# Varying a nanobody against a bacterial SnoaL-like domain-containing protein

Target sequence: MPPEDIVAGQLAAYNRRDLEQFLSYYADPVRLCSFPSGEELADLSGPAFRPRYQALFESSPNLRATVSSRITLGDIVIDEELVTGFMGDRTIQAVAIYQVGPDKIERVWFVDRGLAARDQRREEQQ

Starting nanobody, numbered sequentially along the chain: QVQLQESGGGLVQPGGSLRLSCAASGFTLNDYDMSWVRQAPGEGREWVSYILARGTKGHYADSVKGRFTIARDNVKNTLYLLMDSLKSDDTAVYYCARLSLFPKEYDSETGKLVWGQGTQVTVSS

The two are predicted to dock like this:
């Protein structure tokens, strides 16, 4: 299964709040990390992954993520996403970087929105 | 300064009850996902309960479901874990945690995982 199709499948499951199908696209253990630091998010990786997303899906009945752009190179998929219905009616813009194994997502990096904002302030001050 | 301070641990007999408290300072507790996490000697961390930002519904590990209740008091900026029907397997250090923002909203400046110092719960006859 192409890496892009695996990532699309987990996103479809996310949009249905289908926990078991969502988890089925991920390696066990999966590592969720910050980008660019690479720091693993312990409260979202490994044994924390299932209960965190279970709580999210149970609490966000209108949760929906759409992809505005996608880059694929080999086993890497990079998605720019708009997420609506996050914990009620919050809207979030995000970038996710997926490392896809033969059948499953093995690692994900999420662009640290705080570092992006900090970098912009530095550029504006120069 | 963001701080979490747990209290309410102690020694209790099997079948007993305890209420753990976690006083939060330096942030508004209702704006963050919060969890209780326990660690027994020589074991990994177990994420036993969650309450999401602005939510009132608790979420629980199967090992504690029906026995533990997570609750938030936004006036006191305090998180609680009400533990009933305690068993020897519940013996652990219990930590309050302010969880990372979910990956799609992650922000290392304001949304990092923060731990409390822990409080010991011992269930022993």
């Amino acid at each position: 299964m192409p890496p892009e199709d695996i990532v699309a499948g987990q996103l479809a499951a996310y949009n249905r709040r289908d926990l078991e199908q969502f988890l089925s696209y991920y390696a066990d253990p999966v590592r969720l990390c910050s980008f660019p630091s690479g720091e693993e998010l312990a409260d979202l990786s490994g044994p924390a992954f299932r209960p965190r997303y279970q709580a999210l899906f149970e609490s966000s009945p209108n949760l929906r993520a759409t992809v505005s752009s996608r880059i694929t190179l080999g086993d890497i998929v990079i998605d720019e996403e708009l997420v609506t219905g996050f914990m009620g009616d919050r809207t979030i813009q995000a970038v996710a970087i997926y490392q896809v194994g033969p059948d499953k997502i093995e690692r994900v990096w999420f662009v640290d929105r705080g570092l992006a904002a900090r970098d912009q302030r530095r550029e504006e001050q120069q | 300064q963001v701080q979490l301070q747990e209290s309410g641990g102690g020694l209790v007999q099997p079948g007993g009850s305890l209420r753990l408290s976690c006083a939060a300072s330096g942030f508004t507790l209702n704006d963050y996902d919060m969890s209780w996490v326990r660690q027994a000697p020589g074991e990994g961390r177990e994420w036993v309960s969650y309450i999401l930002a602005r939510g009132t519904k608790g979420h629980y590990a199967d090992s504690v479901k029906g026995r533990f209740t997570i609750a938030r008091d936004n006036v006191k900026n305090t998180l609680y874990l009400l533990m009933d029907s305690l068993k020897s397997d519940d013996t652990a250090v219990y930590y309050c945690a302010r969880l990372s923002l979910f990956p799609k909203e992650y922000d290392s400046e304001t949304g990092k995982l923060v731990w409390g110092q822990g409080t010991q719960v011992t269930v022993s006859s």

All structures and outcomes here are computed predictions, untested by experiment.

## 1. E109K

Binder E109, in CDR3, forms a salt bridge with target R118. My read on E109K is a predicted gain in affinity. K109 pairs with target D119 and hydrogen-bonds to the backbone of G114, which may anchor the loop better. The mutation is carried forward.

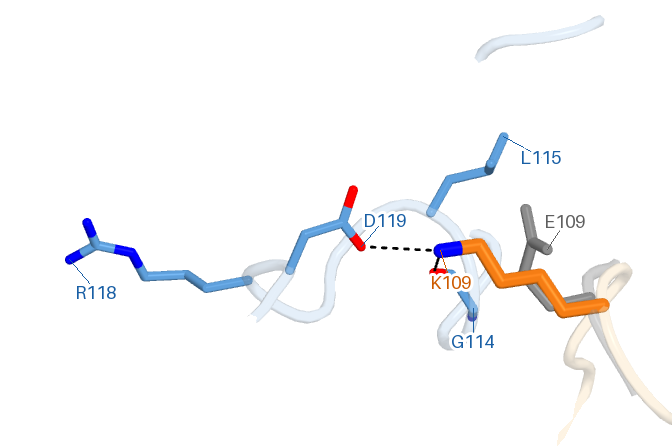
E109K near target G114, R118 and D119, with the old side chain gray, the new one orange and target residues blue. Throughout, dashed lines are the polar contacts of just the one model drawn; some don't hold up in repeat predictions, and the text doesn't count them.

## 2. D33N/Y50Q/L113W

Binder D33 pairs with target R52, Y50 rests on target P51 and R52, and L113 meets target D43. This mutant's predicted binding is far weaker than that of the best design so far. Q50 gains hydrogen bonds and W113 reaches target A42, but N33 loses the salt bridge, one plausible cost. Like every weaker mutant, it is set aside.

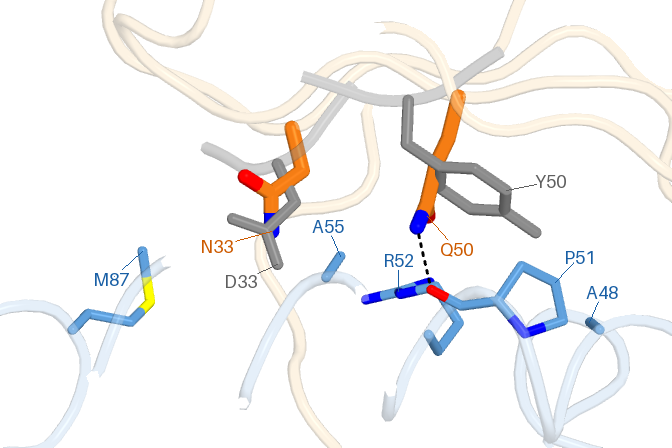
Y50Q and D33N near target P51, R52 and M87.

## 3. H59V/F102L/P103M

Binder H59 hydrogen-bonds to target E58, while F102 and P103 cover a hydrophobic target patch including L44, Y53, L56 and F110. Affinity is estimated to be higher than that of the best design so far. V59 keeps contact with target A55 and E58, and M103 takes over target Y53 from the smaller L102. This repacking may help, though no mutation is isolated. All three are kept.

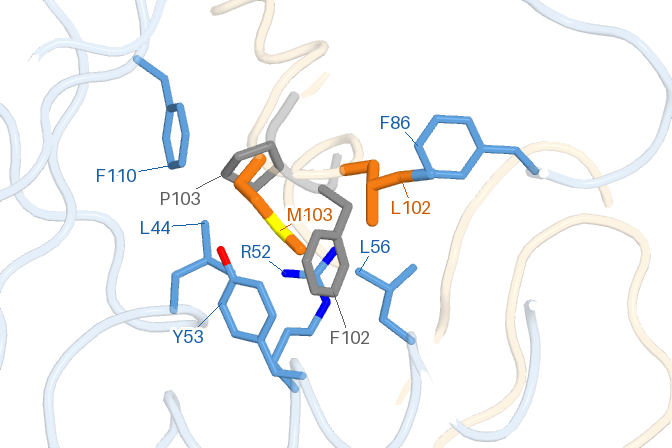
F102L and P103M among target L44, Y53, L56, F86 and F110.

## 4. L102F/M103P/E105G

Binder L102 and M103 occupy that patch, and E105 pairs with target R90. The modeled complex suggests that this mutant tightens binding. The restored F102 and P103 both touch target L56, and P103 also meets target F86. G105 makes little contact, but may let the loop settle better. All three join V59 and K109 in the best design so far.

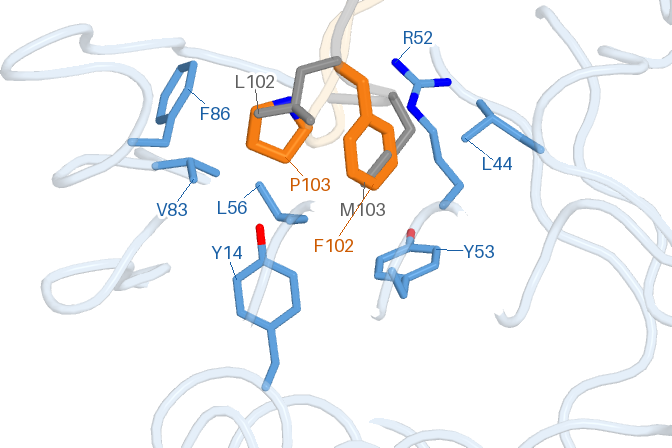
M103P and L102F near target L44, L56 and F86.

## 5. D33N/Y50H/A53L

Binder D33 and Y50 both engage target R52, and A53 touches target M87. I read this prediction as a loss in affinity. H50 keeps the tyrosine's partners and L53 adds target F86, but neutral N33 gives up the salt bridge, which may outweigh the added packing.

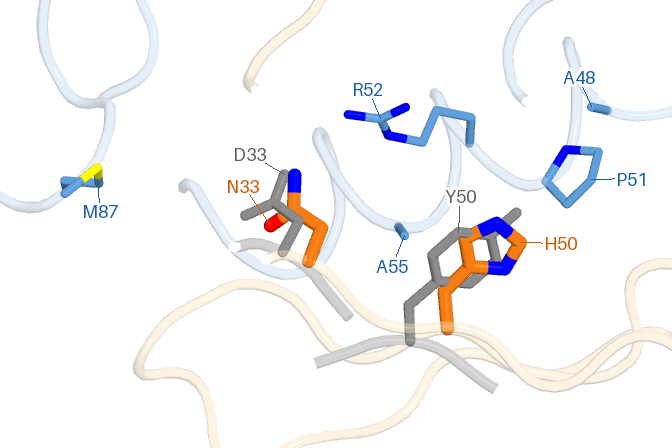
Y50H and D33N near target P51, R52 and A55.

## 6. D31G/F102Y/Y106R

Binder D31 and Y106 make backbone hydrogen bonds to target R90 and R113 respectively, and F102 touches target L56. Computed binding is far weaker than for the best design so far. The nanobody shifts, Y102 moves to target F110, and G31 and R106 are largely disengaged. Losing the ring at 106 may contribute.

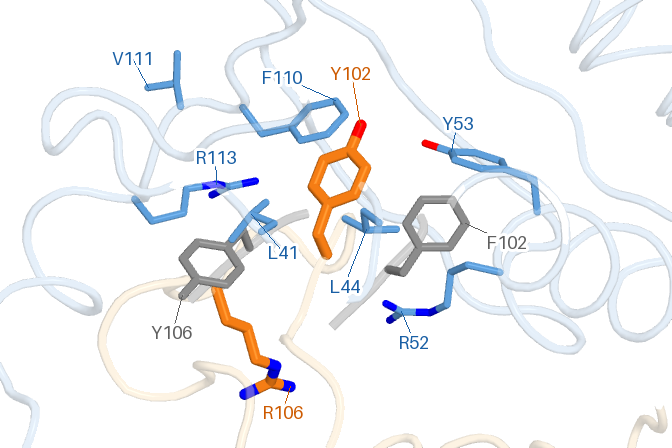
F102Y and Y106R near target L41, F110 and R113.

## 7. Y50L/V59Y/D107A

Binder Y50 and V59 lie along the target helix around A55, and D107 hydrogen-bonds to the backbone of target G114. Estimated affinity falls far below that of the best design so far. In an altered pose, L50 retains only target R52 and A107 has no stable partner. Weakened contacts in both regions could be responsible.

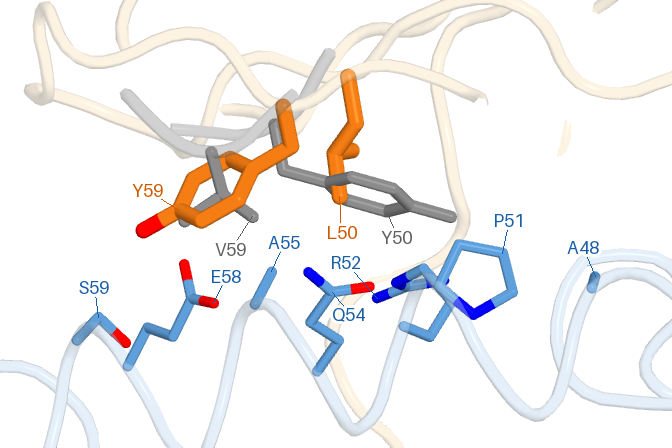
V59Y and Y50L along target P51, R52, A55 and E58.

## 8. S108A

Binder S108 hydrogen-bonds to target D112 through both backbone and side chain. The model suggests that S108A greatly loosens binding. Both bonds vanish, the nanobody moves, and its Y106 leaves target S34 and L41. The small hydroxyl probably holds this stretch of CDR3 in place.

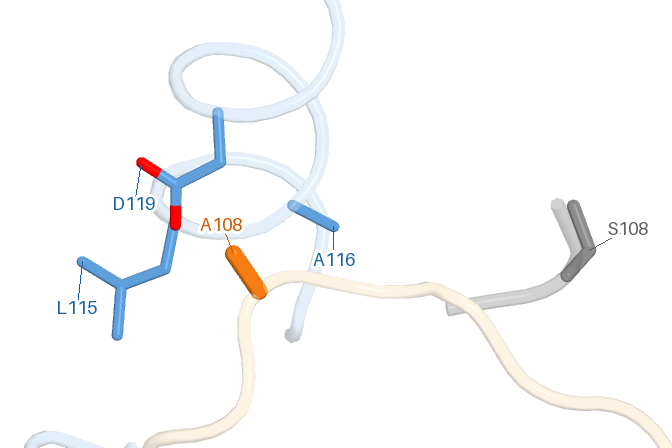
S108A near target L115, A116 and D119, with the old binder laid onto the new pose.

## 9. G105E

Binder G105 only grazes target I92, A94 and R113. My read on G105E is a large predicted loss in affinity. E105 touches target F86, but binder W47, Y50 and V59 each lose a helix contact. This single reversal supports a contribution from glycine in mutant 4, perhaps through its size or flexibility.

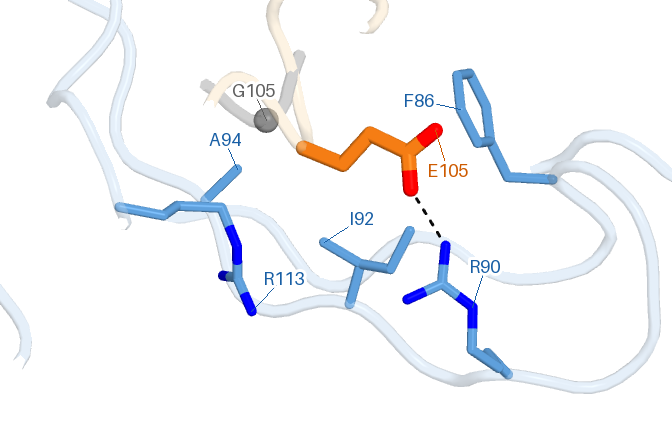
G105E near target F86, R90 and I92.

## 10. Y106G

Binder Y106 lies against target S34, L41 and D112, and pairs backbones with target R113. The mutant's modeled binding is far weaker than that of the best design so far. G106 keeps only glancing contacts and the nanobody is displaced. The ring likely supplies packing that also steadies the backbone bond.

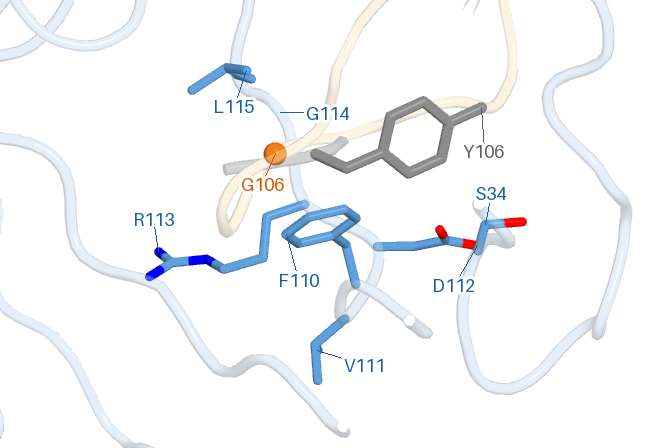
Y106G near target S34, D112 and R113.

## 11. L113D

Binder L113 rests against target A42 and D43. Affinity is estimated to be far lower with L113D. The new carboxylate sits near that of target D43, and repulsion probably drives the accompanying change of pose. Binder S100 loses its bonds to target D43, and binder D33 its salt bridge.

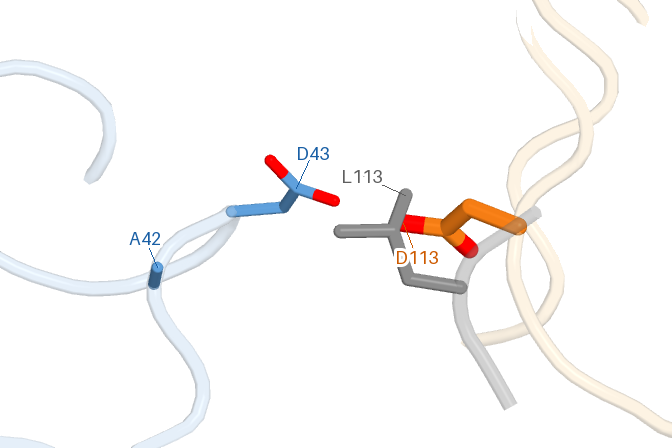
L113D beside target A42 and D43.

## 12. D107H

Binder D107 touches target R113 and bonds to target G114, but sits near the like-charged target D112. The modeled complex suggests that D107H sharply loosens binding. The nanobody repositions and H107 scarcely reaches the target. The aspartate's contacts apparently matter more than any repulsion it suffers.

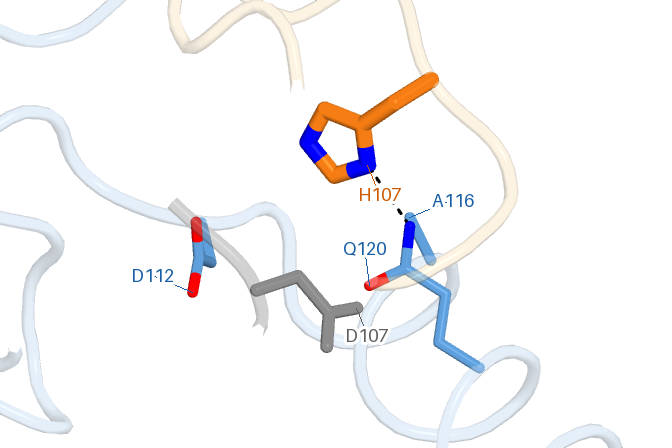
D107H near target D112, A116 and Q120, with the old binder laid onto the new pose.

## 13. S100D/L101I/G105N

Binder S100 hydrogen-bonds to target D43 and R52, while L101 and G105 make little contact. I read the prediction as a large drop in affinity. I101 bonds to target R52 through its backbone and N105 touches target I92, but D100 loses target D43. Replacing a hydroxyl with an acid beside another acid is a likely cost.

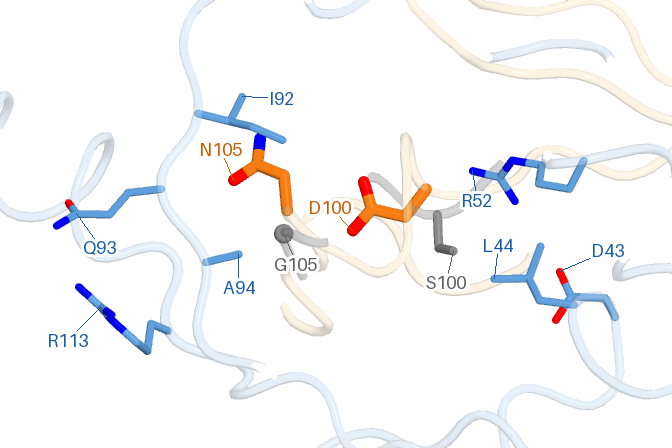
S100D and G105N near target D43, R52 and I92.

## 14. V59D

Binder V59 sits against target Q54, A55 and E58. Predicted binding for V59D is far weaker than for the best design so far. D59 merely brushes target Q54, and binder W47 and Y50 lose helix contacts. A carboxylate probably packs poorly here, particularly near target E58.

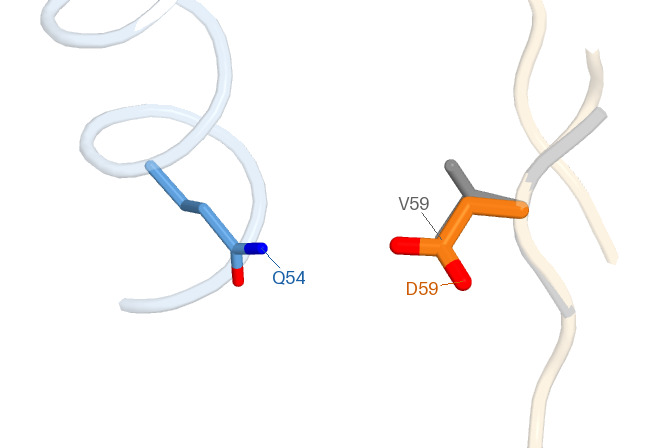
V59D near target Q54, with the old binder laid onto the new pose.

## 15. V59Y/D107E/L113I

Binder V59 meets the target helix, D107 bonds to target G114, and L113 covers target A42 and D43. Estimated affinity is far lower for this mutant. Y59 and I113 still make contact, but the pose changes and E107 finds no lasting partner. Keeping the charge at 107 may not suffice when the side chain lengthens.

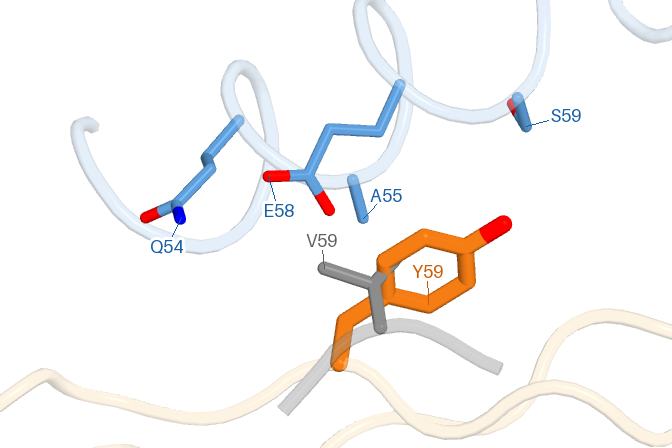
V59Y beside target Q54, A55, E58 and S59.

## 16. V59Y/G105E/K109A

Binder V59 touches the helix, G105 is nearly free of contacts, and K109 bonds to target G114. The model points to much looser binding. Y59 gains a hydrogen bond to target E58 and E105 meets target F86, but A109 loses its anchor. G105E was costly alone and could explain much of this.

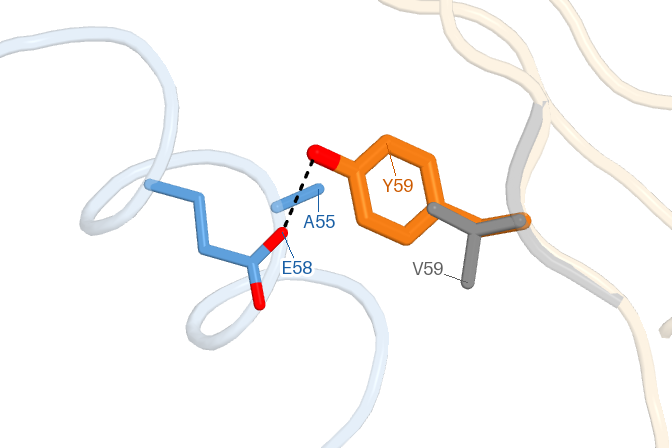
V59Y near target A55 and E58, with the old binder laid onto the new pose.

## 17. G105E/D107N/L113I

Binder G105 skims target I92, D107 bonds to target G114, and L113 touches target A42 and D43. My read is a steep predicted loss in affinity. E105 forms a salt bridge with target R90, but N107 loses the hydrogen bond and I113 leaves target A42. The new charge pair seemingly cannot repay the loss of glycine and these contacts.

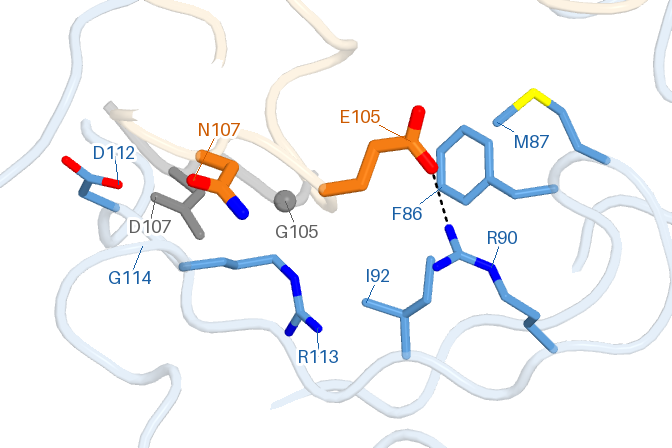
D107N and G105E near target F86, R90, D112 and G114.

## 18. A53M/V59L/D107Q

Binder A53 touches target M87, V59 the helix, and D107 target R113 and G114. Computed binding is far weaker than that of the best design so far. M53 keeps its partner, L59 retains only target A55, and Q107 disengages as the nanobody shifts. Losing D107 is again a plausible cause, though it is not isolated here.

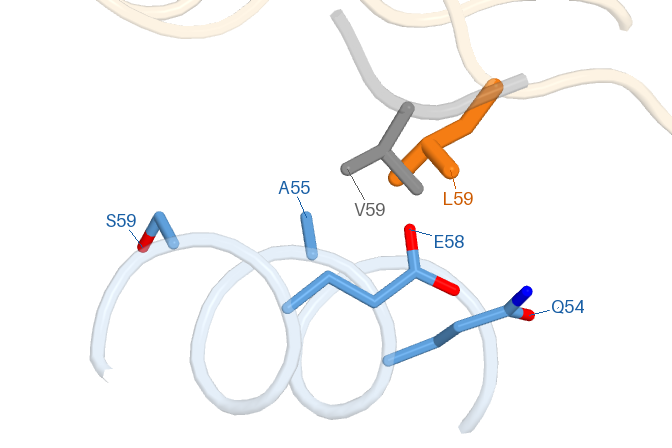
V59L beside target Q54, A55, E58 and S59.

## What this target wants from a binder

Mutant 4 is the best overall. It differs from the start by H59V/E105G/E109K and is predicted to bind far better, with a confidently modeled interface.

Final sequence: QVQLQESGGGLVQPGGSLRLSCAASGFTLNDYDMSWVRQAPGEGREWVSYILARGTKGVYADSVKGRFTIARDNVKNTLYLLMDSLKSDDTAVYYCARLSLFPKGYDSKTGKLVWGQGTQVTVSS

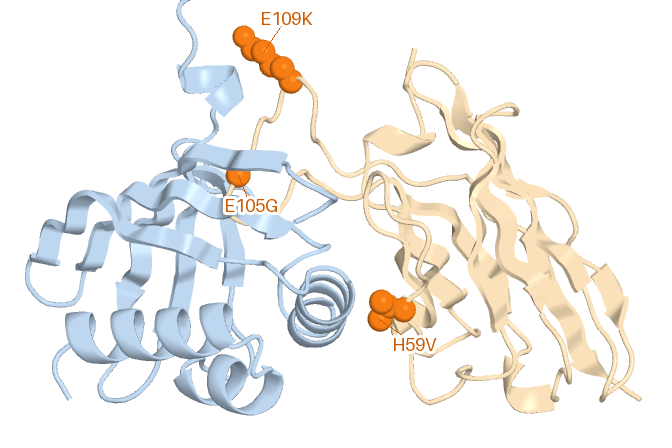
The final complex, with the target pale blue, the binder pale orange and side chains that differ from the start as orange spheres.

The predictions favor a CDR3 fitted closely along target D112, R113 and G114. Single mutations support glycine at binder position 105, tyrosine for packing at 106, aspartate at 107, a serine hydroxyl at 108 and lysine over glutamate at 109. They also favor nonpolar V59 and L113 over aspartates.

Other preferences rest on contacts and combined mutations. Binder D33 supplies an acid for target R52, S100 a hydrogen-bond donor for target D43, and Y50, F102 and P103 packing along the helix from target P51 to L56. Binder K104 pairs with target E81 but is never varied.

The predictions disfavor new acids near target D43 or E58, and replacing the binder's residues from 105 to 108, even when the change looks conservative or offers an extra contact.